The starting design was an 89-residue minibinder that lay with its first helix along a largely helical Campylobacter cell division protein. All structures and binding effects described here were predicted by computation, not measured.

Target sequence: MKDEISMDELSYEVSILLEAALFYAGVKKEKLAKATEIYIENIDEILSNSNVQGVDEVIAVIDFMKKNYTEIFK

Starting binder sequence: QNLKHLSESLRRLVIFFMLLARRIMRRLRRGEDGVEELIRLLRELASKVLRRVDESDDDEEEKEFVKRMVRSILREADLIARRRRRRQQ

Structure prediction before any mutation:
Amino acid sequence: MKDEISMDELSYEVSILLEAALFYAGVKKEKLAKATEIYIENIDEILSNSNVQGVDEVIAVIDFMKKNYTEIFK
Amino acid sequence: QNLKHLSESLRRLVIFFMLLARRIMRRLRRGEDGVEELIRLLRELASKVLRRVDESDDDEEEKEFVKRMVRSILREADLIARRRRRRQQ
């Protein structure tokens, strides 16, 4: 099957890239799964009143996490 | 927690669905063009998630939570899209 990339492949790639970003931002490796849940739970609150786009969206949510979820960071 | 007891591949699909949904909602609320194809993609992904949940051996309460969350997100997207079309009439 000479195909386009599947939803499974996309979900895997997106997941590991988000975890890598969280890890390099300082999240403890054993907390990465919890951190991705926290990230998703806070997207709307952080971005609803903001015009940030692209990578700055991710940075804004992670910056919020650094301030409010210190226990998952190194 | 809510996603912690799912298989890893199902958990990743749910995460991807939620990221895509948040993106689409943000664009819809801003009145941006080109979201219709993204909504079709979101519906396709939702169907895959729901099918995988039905096939999984995971806890029934957690499965129901995921189903309700997916359906709620699709309903919200549809409502926002309908409000945009009505305003343009």

At the center, binder Ile15, Phe16 and Leu19 covered a hydrophobic surface formed by target Leu10, Val14, Tyr39 and Ile40. Farther along, binder Arg22, Arg23 and Arg26 paired with target Asp44 or Glu57, and binder Arg30 hydrogen-bonded to the target backbone. The binder's second helix met target Met7 and Asp8.

## Mutant 1: M18Q

Modeling suggested that, upon M18Q, the binder gained affinity for the target. Glutamine rested against target Ile40 as methionine had. Elsewhere, binder Arg12 gained a salt bridge to target Glu19, while binder Arg11 left target Ala33. The local contacts did not explain the gain. This mutant became the incumbent, the best design so far.

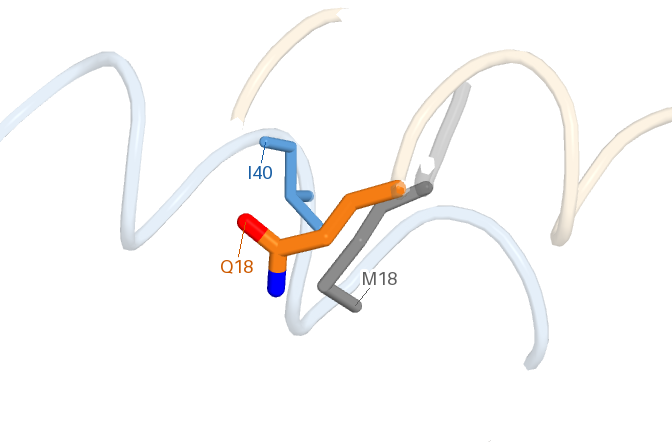
M18Q beside target Ile40, with the old side chain gray, the new one orange and the target residue blue. Only one of the repeated predictions is pictured each time, with dashes for its possible hydrogen bonds; only those that persist from model to model count as bonds in the text.

## Mutant 2: R30K+L45M+K48I

R30K+L45M+K48I was evaluated for its effect on binding, and the prediction was neutral. Binder Lys30 lost arginine's hydrogen bond to the backbone of target Ser50 but kept the positive charge. Binder Met45 still touched target Met7, which binder Ile48 left for target Asp3 and Glu4. The incumbent stood.

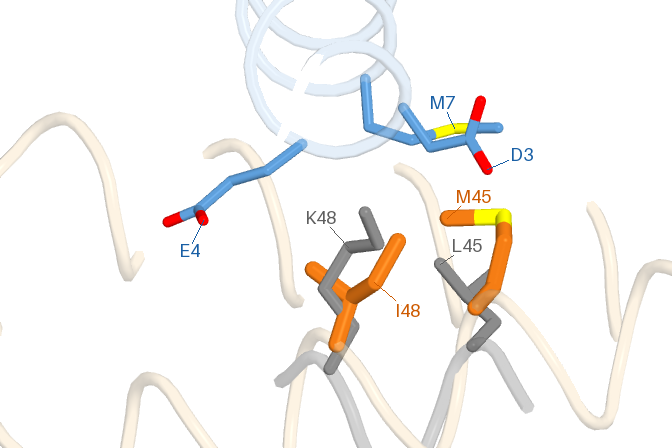
K48I and L45M with target Asp3, Glu4 and Met7.

## Mutant 3: R23A+R26L+E55N

With R23A+R26L+E55N, engagement with the target was predicted to be preserved. Both salt bridges to target Glu57 disappeared, suggesting that they were dispensable, while binder Leu26 maintained the packing against target Leu47. Binder position 55 had no stable contact either way. The changes were not kept.

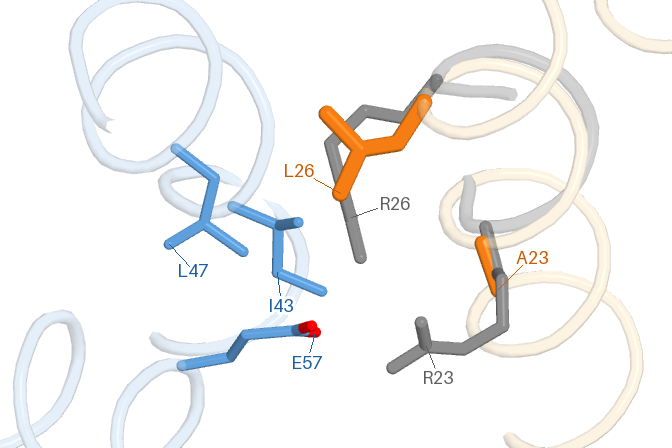
R26L and R23A with target Ile43, Leu47 and Glu57.

## Mutant 4: Q18M+R22K+L45A+R52Q

Q18M+R22K+L45A+R52Q came out behind the incumbent in predicted binding. Binder Gln52 offered target Asp8 a hydrogen bond in place of a salt bridge, and binder Arg12 lost target Glu19. Binder Lys22 and Ala45 still reached target Asp44 and Met7, respectively. Reversing M18Q and removing the charge at position 52 were both plausible causes.

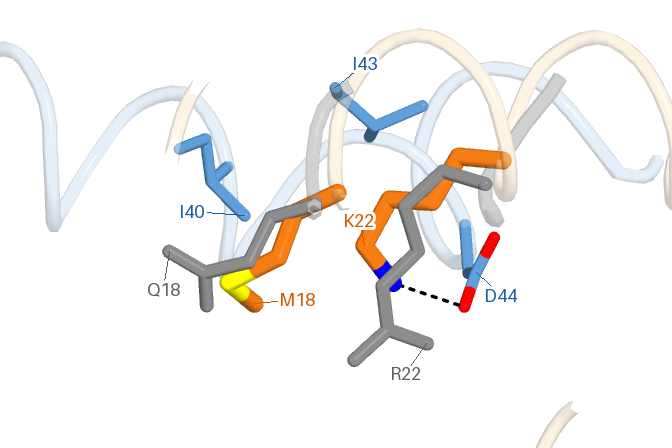
R22K and Q18M with target Ile40, Ile43 and Asp44.

## Mutant 5: R12H

R12H was a predicted gain for binding and was carried forward. Histidine gave up the salt bridge to target Glu19, kept the contacts with target Tyr12 and Ser15, and added packing against target Ser11. A compact, hydrogen-bonding ring may suit these small polar residues better than a long, flexible arginine.

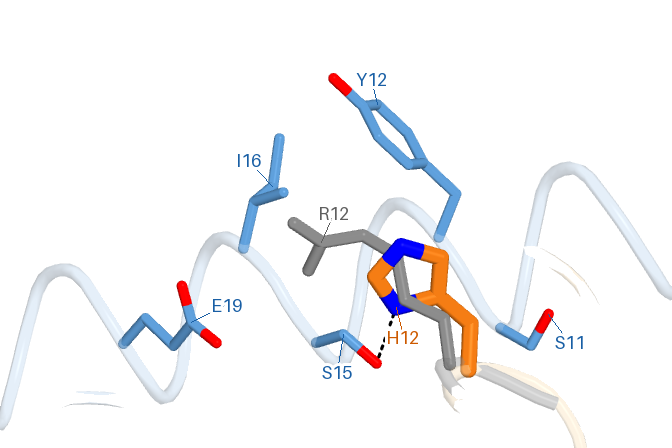
R12H with target Ser11, Tyr12, Ser15, Ile16 and Glu19.

## Mutant 6: K4Q+R22K+R23Y+R30H

Modeling indicated that the binder lost affinity upon K4Q+R22K+R23Y+R30H. Binder Gln4 added contacts with target Ala33, Lys34 and Glu37, but binder Lys22 lost target Ile40, and binder Tyr23 and His30 made no lasting contact. The lost charges and backbone hydrogen bonds may have outweighed the additions.

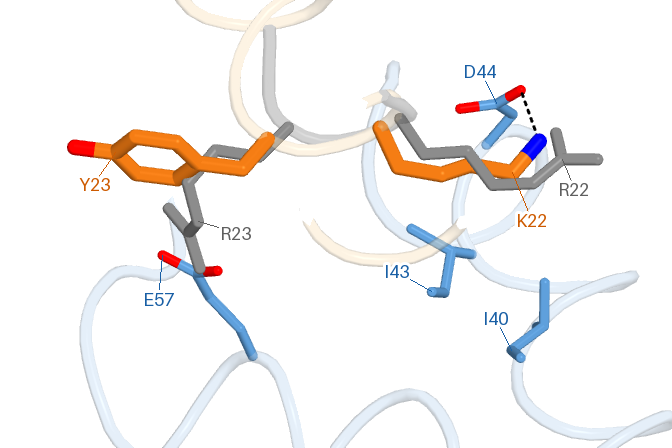
R22K and R23Y with target Ile40, Ile43, Asp44 and Glu57.

## Mutant 7: H12Q+R26W+L41E

For H12Q+R26W+L41E, the computed effect on binding was unfavorable. Binder Gln12 lacked the hydrogen bond to target Ser15, and binder Trp26 left target Leu47 and Glu57 for Gln53. Binder Glu41, a charged replacement for leucine, lost the hydrophobic target Met7. The whole binder also shifted, further obscuring the cause.

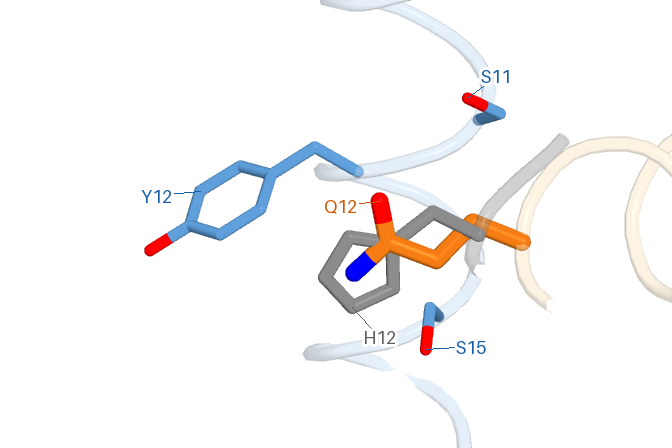
H12Q with target Ser11, Tyr12 and Ser15.

## Mutant 8: R22K

With R22K alone, engagement was expected to be preserved. Lysine lost arginine's contacts with target Ile40 but still lay against target Ile43 and paired with target Asp44, so a long, positive side chain appeared sufficient. The incumbent was unchanged.

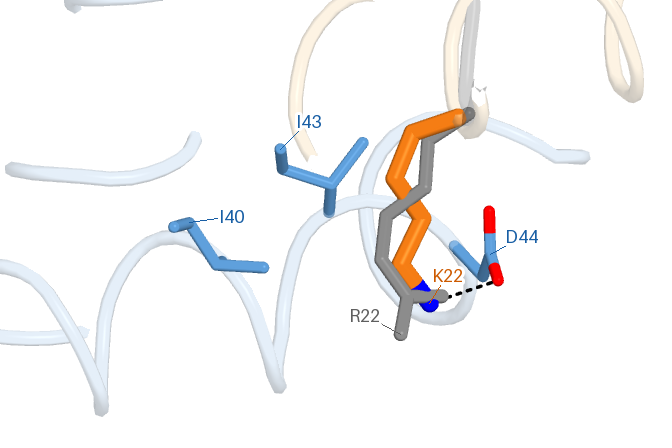
R22K with target Ile40, Ile43 and Asp44.

## Mutant 9: R11K+Q18E+L45M+R52Y

R11K+Q18E+L45M+R52Y was predicted to fall behind the incumbent. Replacing the two arginines removed salt bridges to target Glu19 and Asp8, and binder Met45 lost target Met7. Binder Glu18 still touched target Ile40 but brought negative charge toward an acidic surface. Poorer charge matching was a likely contributor.

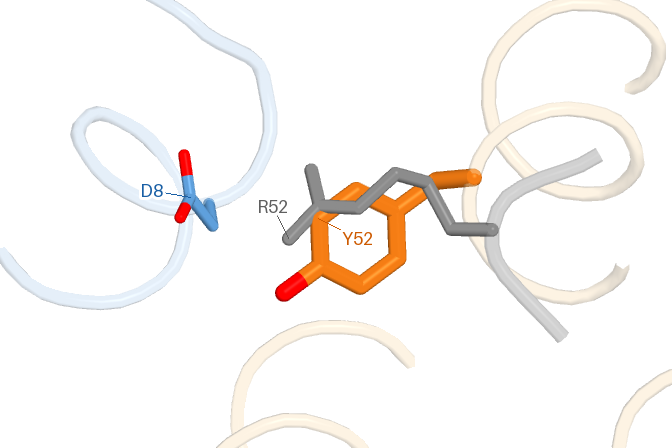
R52Y with target Asp8, the old binder superimposed on the new pose.

## Mutant 10: K4E+R22K+L41F

K4E+R22K+L41F was a computed gain for binding and became the incumbent. Binder Glu4 only grazed target Lys34 and Glu37, binder Lys22 kept the salt bridge to target Asp44, and binder Phe41 took over leucine's contact with target Met7. Aromatic rings often pack well against methionine, but only R22K had been tried alone, so the gain could not be assigned.

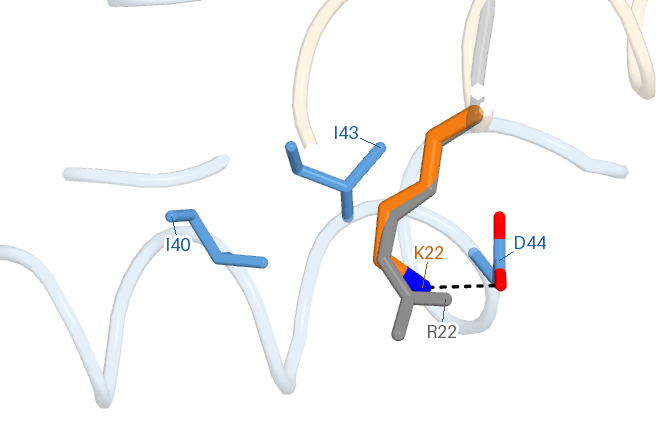
R22K against target Ile40, Ile43 and Asp44.

## Mutant 11: I15V

Modeling suggested that the binder retained its affinity upon I15V. Valine, also beta-branched but one carbon smaller, reached the same target residues, Thr36 and Ile40. The extra carbon seemed unnecessary, though the incumbent stayed in place.

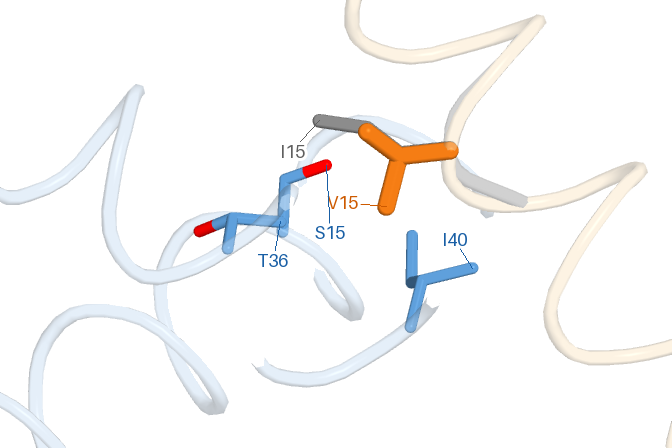
I15V with target Ser15, Thr36 and Ile40.

## Mutant 12: E4T+I15L+F16T

E4T+I15L+F16T was evaluated, and the binding prediction was unfavorable. Binder Thr4 met target Ala33, and binder Leu15 extended to target Ser15 and Leu18. Binder Thr16, however, hydrogen-bonded to target Ser11 without covering target Leu10 and Val14 as phenylalanine had. Uncovering this hydrophobic patch probably contributed.

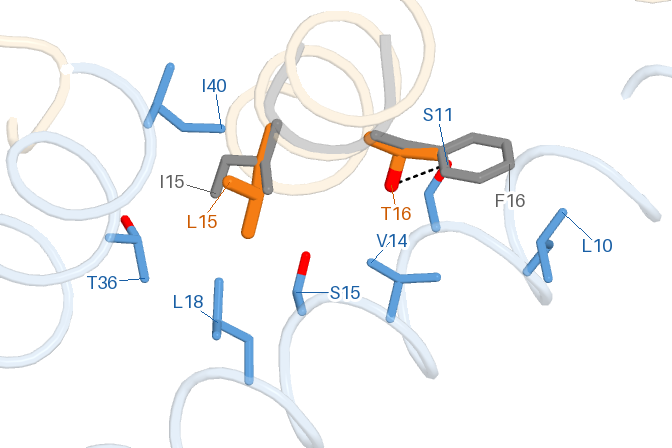
I15L and F16T with target Leu10, Ser11, Val14, Ser15, Leu18, Thr36 and Ile40.

## Mutant 13: R30E

With R30E, engagement was predicted to be severely impaired. Arginine had donated hydrogen bonds to the backbone of target Leu47 and Ser50, which glutamate could not do. The binder's second helix also lost contacts with target Met7 and Asp8. Because lysine had been tolerated in mutant 2 with little contact, positive charge may matter more here than the hydrogen bonds themselves.

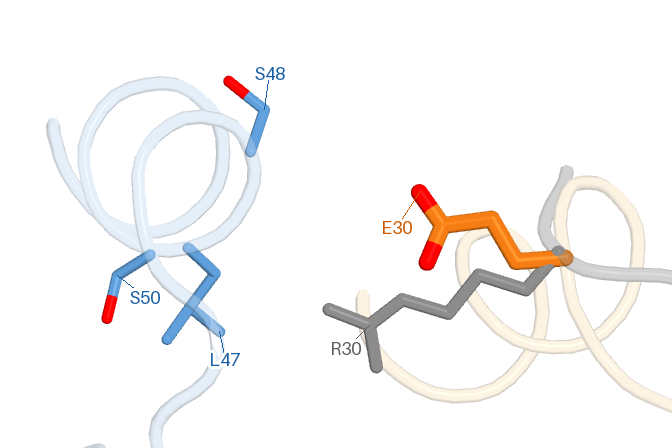
R30E with target Leu47, Ser48 and Ser50.

## Mutant 14: N2S

N2S came out level with the incumbent in predicted binding and was not kept. In the binder's N-terminal loop, both small polar side chains merely brushed target Glu37.

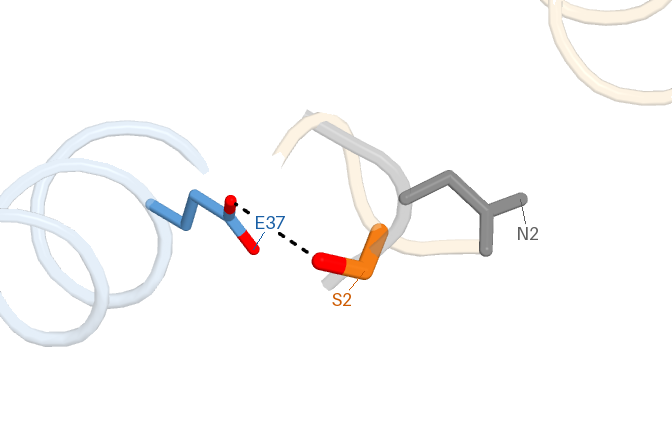
N2S with target Glu37.

## Mutant 15: L3I+E4Y+R26W+R30V

L3I+E4Y+R26W+R30V was a large predicted loss for binding. Binder Ile3 and Tyr4 contacted target Glu37 and Ala33, respectively. Binder Trp26 kept target Leu47 but lost the salt bridge to target Glu57, and binder Val30 no longer held the target backbone. The resemblance to R30E implicated position 30 without isolating it.

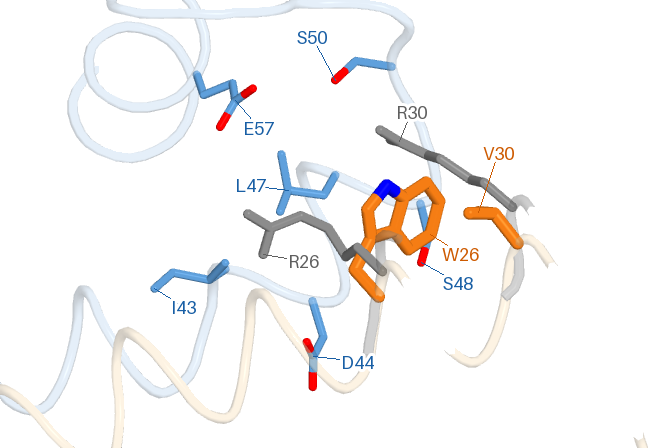
R26W and R30V with target Ile43, Asp44, Leu47, Ser48, Ser50 and Glu57.

## Mutant 16: N2S+I15V+L45A+A77V

Modeling indicated that the binder gained affinity upon N2S+I15V+L45A+A77V, and the changes were kept. Binder Ser2 now hydrogen-bonded to target Glu37, and binder Glu4 settled against target Lys34. Binder Val15 and Ala45 preserved existing contacts, while binder Val77, in the third helix, had no stable target partner. N2S and I15V had each been neutral alone, pointing to the other changes or to the combination.

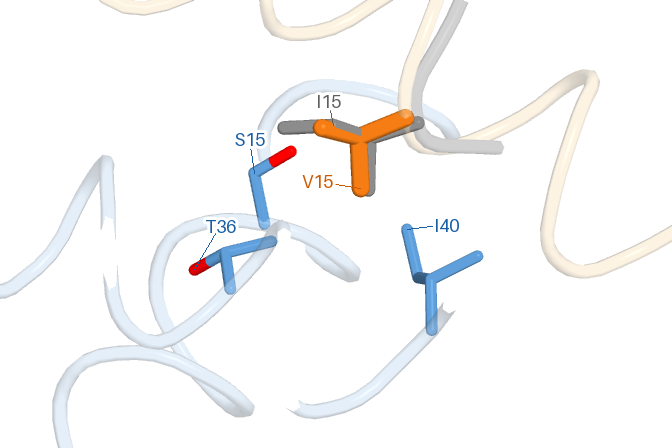
I15V against target Ser15, Thr36 and Ile40.

## The resulting design

Mutant 16 was the best overall, with far better predicted binding than the start and a confidently modeled interface. It carried N2S+K4E+R12H+I15V+M18Q+R22K+L41F+L45A+A77V.

Final binder sequence: QSLEHLSESLRHLVVFFQLLAKRIMRRLRRGEDGVEELIRFLREAASKVLRRVDESDDDEEEKEFVKRMVRSILREVDLIARRRRRRQQ

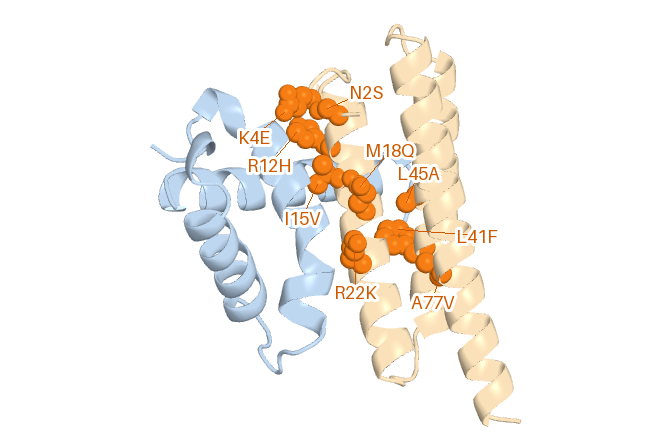
The final complex, with the target pale blue, the binder pale orange and side chains that differ from the start as orange spheres.

The predictions favored a hydrophobic center, with binder Phe16 over target Leu10 and Val14, and binder Leu19 and Val15 or Ile15 against target Ile40. Beside it, they favored polar His12 and Gln18 on the binder, each beneficial alone. Target Met7 was best served by nonpolar side chains at binder positions 13, 41 and 45.

Around this center, the predictions favored positive charge on the binder: arginine, or possibly lysine, at position 30, either residue at 22 for target Asp44, and probably arginine at 52 for target Asp8. The salt bridges to target Glu57 appeared optional. The clearest thing to avoid was an acidic residue at binder position 30. Combined changes also argued, less directly, against an uncharged residue there, a small polar one at 16, tryptophan at 26 and glutamate at 41.